Residue replacements in a minibinder against an HD domain-containing protein

The target is an HD domain-containing protein from Cohnella.

Target sequence: MRKSLSSGLRTLGRSLDSVTFSHSLRVGLLAQAMSEPLRMSDEDRQKFTLACCFHDIGKLGIPDSILLKSAPLDPSEKIRLRAHPLFGLEFIRKLGWSDRRMLDTIRSHHERWDGTGYPDGLSGRRIPSWARMCAVIDAFDAMVQPRSYNSVKSLKEAKEELDAQRDVQFDGRYVDLFLALPDSTVERIQSIQ

Starting binder: MSEKEKKLIRNIIKVAYLIGMLKLLYFIKDLMSEETYNEMKKMFEDKKDQVIEKVEKLIEEIQ

Predicted complex (target, then binder):
């Protein structure tokens, strides 16, 4: 039996499950922090948090050869990966989620303010507001967390990149709200491993 | 490495993703109804079991 191979692969698997858990938790906590200045009701805060935590659930519908590829994706693979918001919407509906704003977050979190995003090519305020907020939060976490093939940005560098992408990639209003969060709050969430 | 060995590794990584999602779900279960929690848990567990079965078959095929 290949017990040493199985043991090594299980150790790798445990390491990767911690990365998935920590990312989703940080994104959810950043969503809660943003909900404070927006004065969301407790119910809306819970729904927004859940939608942000699970925004990428549709990746379960993407072939592993694409999702887990260590090399850059070719154009056809990129098109297939871009289907994950639609798969996510399908999964969430089967789970009985019916709040339109949660569904919109899952579907539209890859729309860009300038209209060059997916799946619908929405621009500006036609992008659902919760999806616009989720995009800022997710991009921030991706910039400040170690990844095997991404450079890590400092908090200052990530804030500068968000600001540079205002009204291009992101809704500038929600960039401003994110940047106004206390540094101590963001740093505490950023430190979660 | 053979294509079957590459597929084995990818499926093991997918099991790890599903375990991470189950950990998250448990940690934030108070943000949802018990019914919603149980339905999401079942979905992730069923998918994890399907992928584990695929892993087991690939291990047998590589031997």
């Amino acid at each position: 039996m290949r017990k040493s191979l199985s043991s090594g692969l299980r150790t790798l698997g445990r390491s990767l499950d911690s990365v998935t858990f920590s990312h989703s938790l940080r994104v959810g906590l950043l969503a809660q922090a943003m909900s404070e200045p927006l004065r969301m009701s407790d119910e809306d805060r819970q729904k927004f948090t859940l939608a942000c935590c699970f925004h990428d659930i549709g990746k379960l519908g993407i072939p592993d050869s694409i999702l887990l590829k260590s090399a850059p994706l070719d154009p056809s693979e990129k098109i297939r990966l871009r289907a994950h918001p639609l798969f996510g919407l399908e999964f969430i509906r089967k789970l009985g989620w019916s709040d339109r704003r949660m569904l919109d977050t899952i579907r539209s979190h890859h729309e860009r303010w300038d209209g060059t995003g997916y799946p619908d090519g929405l621009s500006g305020r036609r992008i659902p507001s919760w999806a616009r907020m989720c995009a800022v939060i997710d991009a921030f976490d991706a910039m400040v967390q170690p990844r095997s093939y991404n450079s890590v940005k400092s908090l200052k560098e990530a804030k500068e990149e968000l600001d540079a992408q205002r009204d291009v990639q992101f809704d500038g209003r929600y960039v401003d709200l994110f940047l106004a969060l206390p540094d101590s709050t963001v740093e505490r969430i950023q430190s979660i491993q | 490495m053979s294509e079957k060995e590459k597929k084995l590794i990818r499926n093991i990584i997918k099991v790890a993703y599903l375990i991470g999602m189950l950990k998250l779900l448990y940690f934030i279960k108070d943000l949802m109804s018990e019914e919603t929690y149980n339905e999401m848990k079942k979905m992730f567990e069923d998918k994890k079991d399907q992928v584990i079965e695929k892993v087991e078959k690939l291990i047998e095929e590589i031997q």

All structures and binding outcomes described here are computed, not measured.

Trial 1. The starting binder receives tyrosine in place of Arg10, alanine in place of Leu24 and leucine in place of Ile62. Predicted binding is reduced. Arg10 lay against target Asp64, Ser65 and Leu68, Leu24 met target Phe21, Ser24 and Phe54, and Ile62 had no consistent partner. The variant cannot be placed reliably on the target, leaving the cause unclear. The starting binder remains the parent, the best design so far.

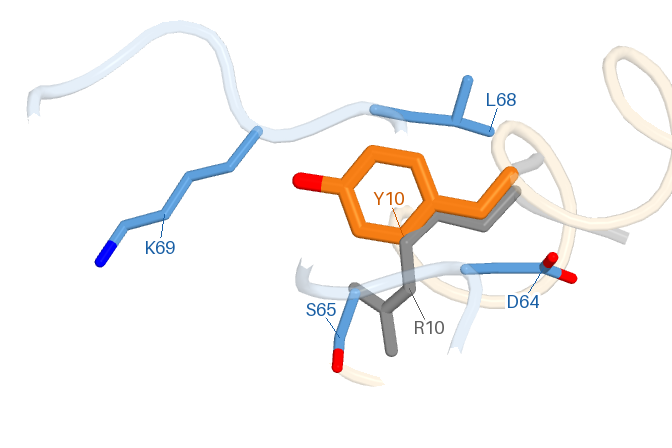
Tyrosine in place of Arg10 near target Asp64, Ser65, Leu68 and Lys69, with the old side chain gray, the new one orange and target residues blue. These views use one predicted model apiece and draw its polar contacts as dashes; some don't hold up in repeat predictions, and the text doesn't count them.

Trial 2. With glutamate in place of Ile59, the modelled interface improves. The isoleucine, on the binder's second helix, had no lasting contact with the target. Glutamate forms a hydrogen bond to target Ser6 and a salt bridge with target Arg10, probably turning an idle position into a polar anchor. This variant becomes the parent.

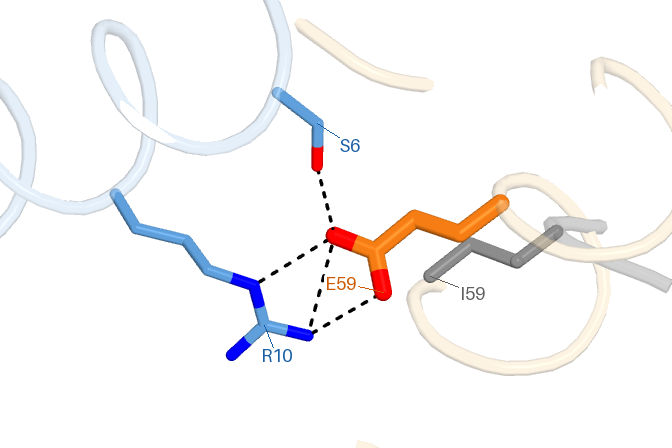
Glutamate in place of Ile59, with target Ser6 and Arg10.

Trial 3. Glycine in place of Ala16 outperforms the parent in silico and is kept. Alanine, on the first helix, pressed against target Gly13, Leu16 and Asp17, which glycine only grazes. Binder Leu24 also loses contact with target Leu25. These thinner contacts do not explain the gain.

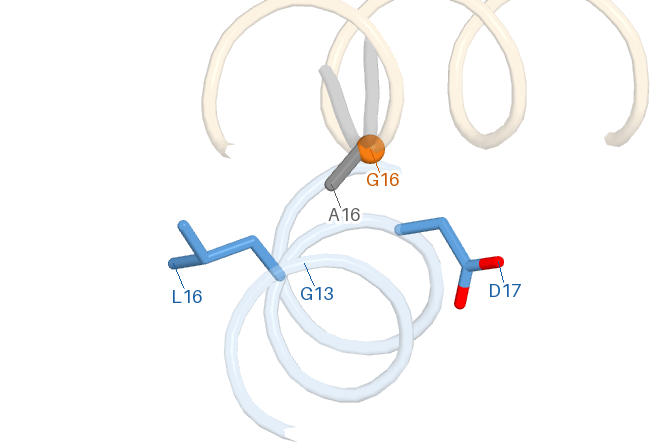
Glycine in place of Ala16, with target Gly13, Leu16 and Asp17.

Trial 4. Lysine in place of Ile9, together with arginine in place of Lys47, is expected to help. Lysine keeps the contact with target Leu9 and reaches target Leu12. Arginine donates a hydrogen bond to the backbone of target Leu60, a residue Lys47 only brushed. Either could account for the gain, and both are carried forward.

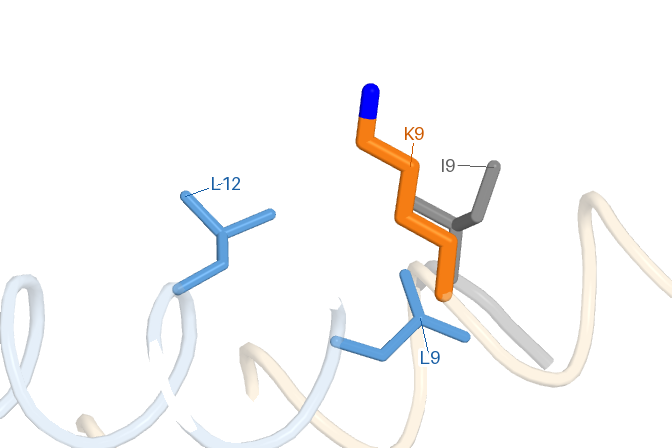
Lysine in place of Ile9, with target Leu9 and Leu12.

Trial 5. Tyrosine in place of Arg10, now alone, underperforms in silico. Both side chains rest against target Asp64, Ser65 and Leu68, so the contacts offer no clear explanation. Losing a positive charge near that aspartate may carry a cost in this parent, which keeps its arginine.

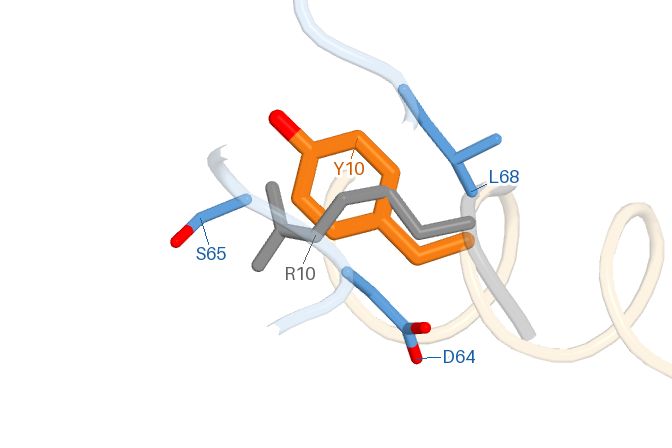
Tyrosine in place of Arg10, with target Asp64, Ser65 and Leu68.

Trial 6. This trial combines phenylalanine in place of Ile13, arginine in place of Tyr17 and phenylalanine in place of Met40. The modelled interface deteriorates sharply. Phe13 adds target Gly13 to its neighbours, while Arg17 gives up target Thr20 and Leu60 for a salt bridge with Asp64. Phe40 keeps target Leu95 and Trp97 but exchanges Phe54 for Ile92. A rigid ring may fit there less well than flexible methionine, though no replacement is isolated. The parent stands.

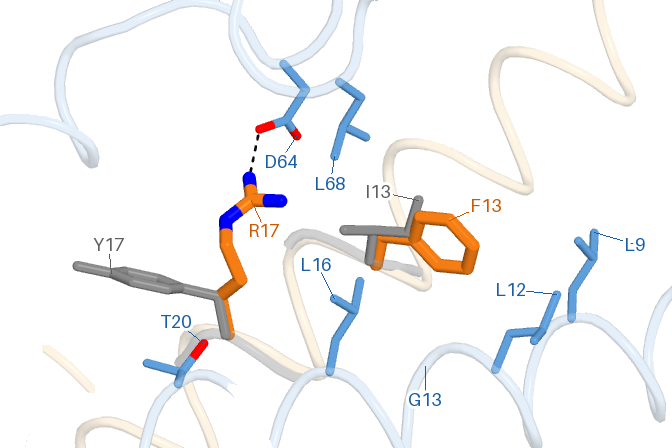
Phenylalanine in place of Ile13 and arginine in place of Tyr17, with target residues including Leu12, Gly13, Thr20 and Asp64.

Trial 7. Phenylalanine in place of Ile12 leaves predicted binding essentially unchanged. The ring retains contact with target Leu9 and extends to target Arg10, but the extra bulk apparently adds little. The parent keeps Ile12.

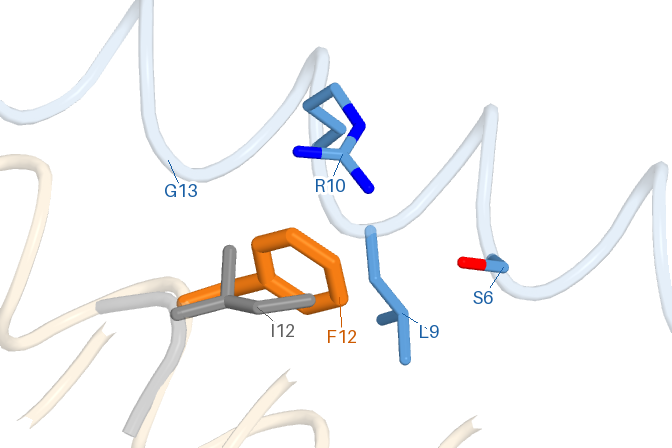
Phenylalanine in place of Ile12, with target Ser6, Leu9, Arg10 and Gly13.

Trial 8. With arginine in place of Tyr17, alanine in place of Leu24 and tryptophan in place of Met43, the variant is about level with the parent in silico. Arg17 keeps target Leu60 but loses Thr20. Ala24 scarcely reaches the patch that leucine filled among target Phe21, Ser24, Leu25, Cys53 and Phe54. Trp43 adds target Phe91 to Ile57 and Leu95. Gains and losses may cancel, and nothing is adopted.

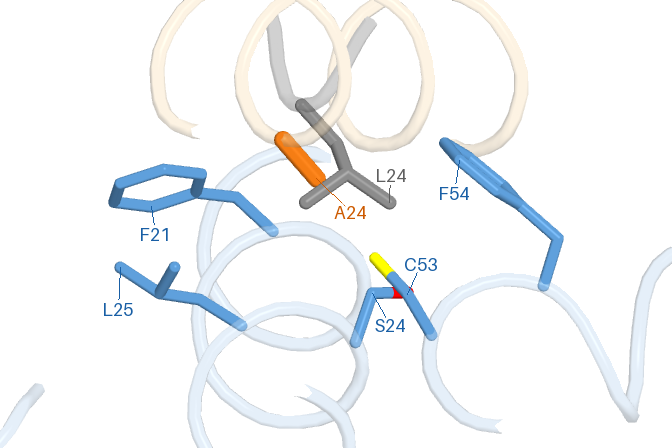
Alanine in place of Leu24, with target Phe21, Ser24, Leu25, Cys53 and Phe54.

Trial 9. Arginine in place of Tyr17 and tryptophan in place of Met43 now accompany phenylalanine in place of Met21. Predicted binding is improved. Binder Phe21 keeps target Thr20 and Phe54 and adds Ile57 and Leu60, while Trp43 meets target Leu60, Phe91 and Leu95. Arg17 forms a salt bridge with target Asp64, as binder Lys14 loses its own and Arg47 loses its hydrogen bond. Fuller coverage of hydrophobic surface plausibly helps, but the difference from trial 8 could reflect adding Phe21, retaining Leu24 or both. All three replacements enter the parent.

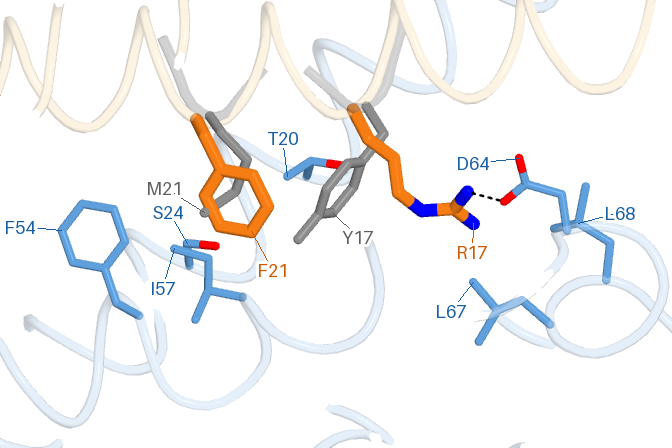
Phenylalanine in place of Met21 and arginine in place of Tyr17, with target residues including Thr20, Phe54, Ile57 and Asp64.

Trial 10. Tyrosine in place of Gly16, tyrosine in place of Phe21 and threonine in place of Phe44 are together expected to hurt considerably. Gly16 made a backbone hydrogen bond with target Asp17, whereas Tyr16 spreads over target Arg10, Gly13, Arg14 and Asp17. Tyr21 keeps the same partners but brings a hydroxyl into largely nonpolar surroundings. Thr44 loses the hold on target Phe54 and Ile57. Any of these could contribute, and the parent is retained.

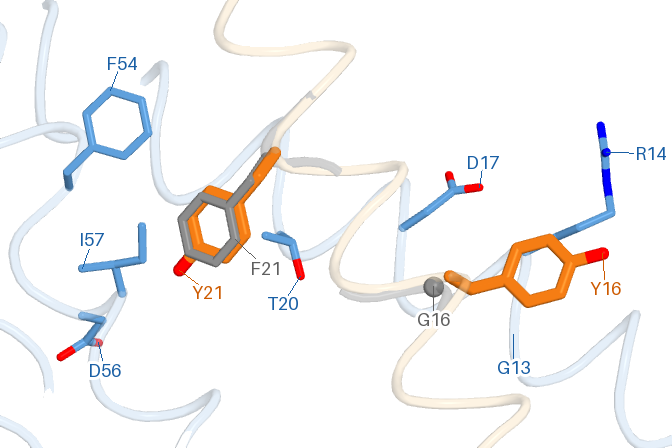
Tyrosine in place of both Phe21 and Gly16, with target residues including Gly13, Arg14, Asp17, Thr20, Phe54 and Ile57.

Trial 11. Given phenylalanine in place of Ile13 and aspartate in place of Gly16, the binder outperforms its parent in silico. Ile13 touched target Leu12, Leu16, Asp64 and Leu68, of which phenylalanine keeps only Leu68. Asp16 lacks glycine's backbone hydrogen bond and just skims target Ser15 and Ser18. Nearby first-helix contacts rearrange, but none clearly explains the gain. Both replacements are kept.

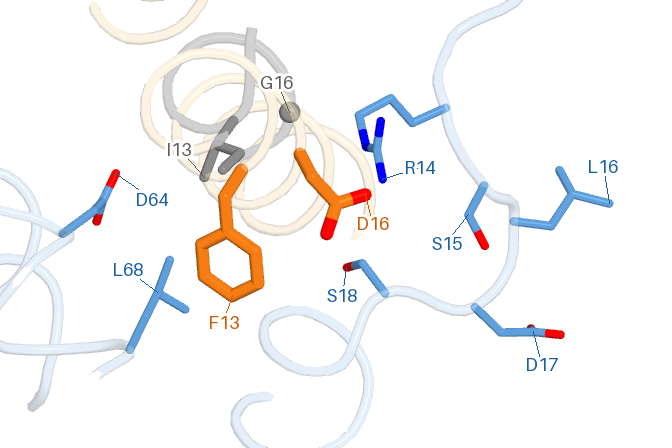
Aspartate in place of Gly16 and phenylalanine in place of Ile13, with target residues including Ser15, Asp17, Ser18 and Leu68.

Trial 12. With alanine in place of both Leu18 and Val55, predicted binding is greatly reduced. Leu18 rested on target Leu60 and Val55 on target Ser6, and the alanines hardly reach either. The short side chains probably leave gaps at the interface, or perhaps between the binder's own helices. Neither is adopted.

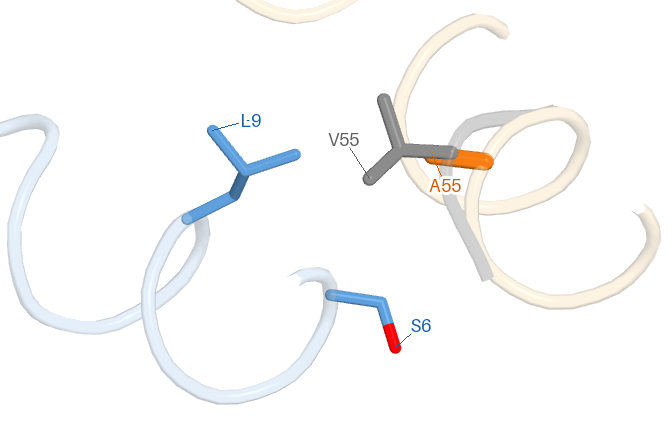
Alanine in place of Val55, with target Ser6 and Leu9.

Trial 13. Glutamate in place of Lys14, paired with methionine in place of Glu39, underperforms in silico. Lys14 sat loosely beside target Leu60 and Asp64, and glutamate puts a negative charge next to that aspartate. Met39 makes firmer contact with target Leu95 than Glu39 did, but repulsion at position 14 may outweigh it. The parent stays.

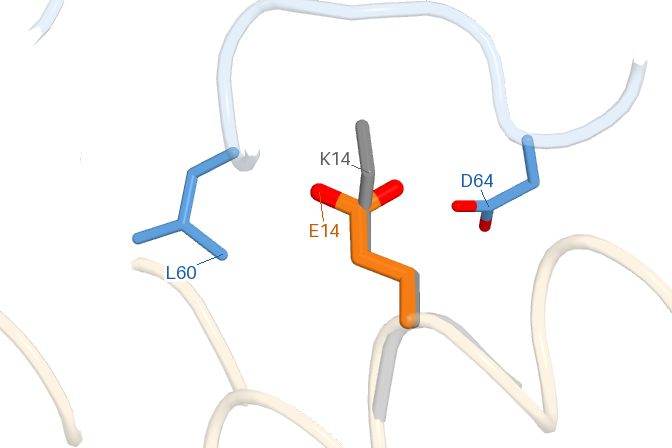
Glutamate in place of Lys14, with target Leu60 and Asp64.

Trial 14. This variant has tyrosine in place of Arg10, isoleucine in place of Leu18 and valine in place of Phe27. The modelled interface improves. Tyr10 keeps target Asp64 and Ser65 and adds Leu68, which arginine no longer reaches in this parent. Ile18 preserves contact with target Leu60, and Val27 keeps target Phe21 but loses Leu25. Since Tyr10 alone fared worse in trial 5, either its changed surroundings or the other replacements may be responsible. All three are carried forward.

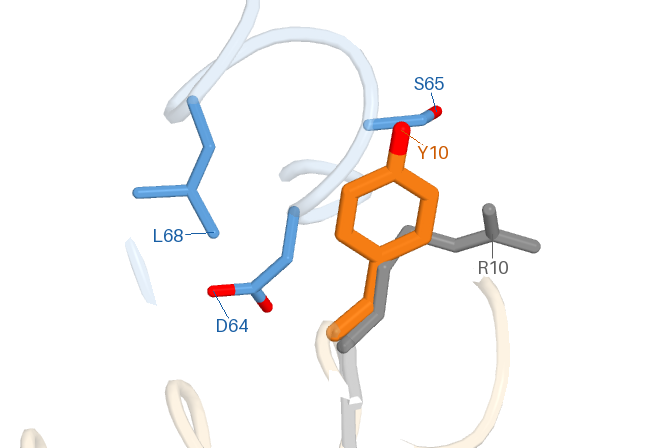
Tyrosine in place of Arg10, with target Asp64, Ser65 and Leu68.

Trial 15. Tyrosine in place of Leu24 is expected to hurt severely. Leucine nestles among target Ser24, Leu25, Cys53 and Phe54, but with tyrosine the model finds no dependable binding arrangement. The larger, hydroxyl-bearing ring probably cannot fit this site, so Leu24 stays.

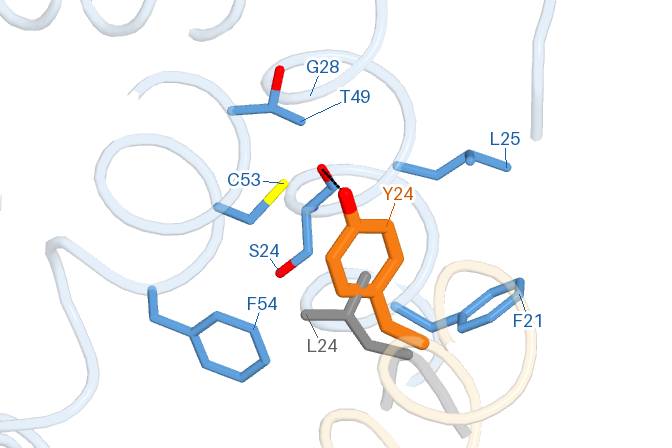
Tyrosine in place of Leu24, with target residues including Ser24, Leu25, Cys53 and Phe54.

The best design overall comes from trial 14. It far outperforms the starting binder in silico, and its interface is predicted with confidence.

Final binder: MSEKEKKLKYNIFKVDRIIGFLKLLYVIKDLMSEETYNEMKKWFEDRKDQVIEKVEKLEEEIQ

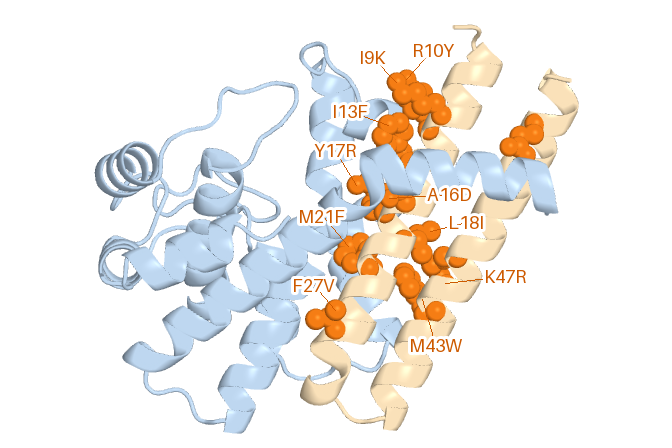
The final complex, with the target pale blue, the binder pale orange and side chains that differ from the start as orange spheres.

The predictions favor a broad hydrophobic face on the binder. Phe21, Trp43 and Phe44 supply aromatic rings around target Phe54, Ile57, Leu60 and Phe91, with flexible Met40 against target Leu95 and Trp97. Aliphatic Leu24, Ile28 and Leu31 cover target Leu25, Leu50 and Cys53, and Ile18 meets target Leu60. Binder Tyr10 and Phe13 rest on target Leu68, though both succeed only in certain combinations.

Among polar contacts, the models favor positive Lys14 and Arg17 near target Asp64, and glutamate at binder position 59, which finishes hydrogen-bonded to target Ser4. Binder position 16 accepts glycine or aspartate.

The clearest replacement to avoid is tyrosine at binder position 24. Evidence from combined replacements also argues against a negative charge at 14, alanines at 18 and 55, phenylalanine at 40, tyrosines at 16 and 21, and a small polar side chain at 44.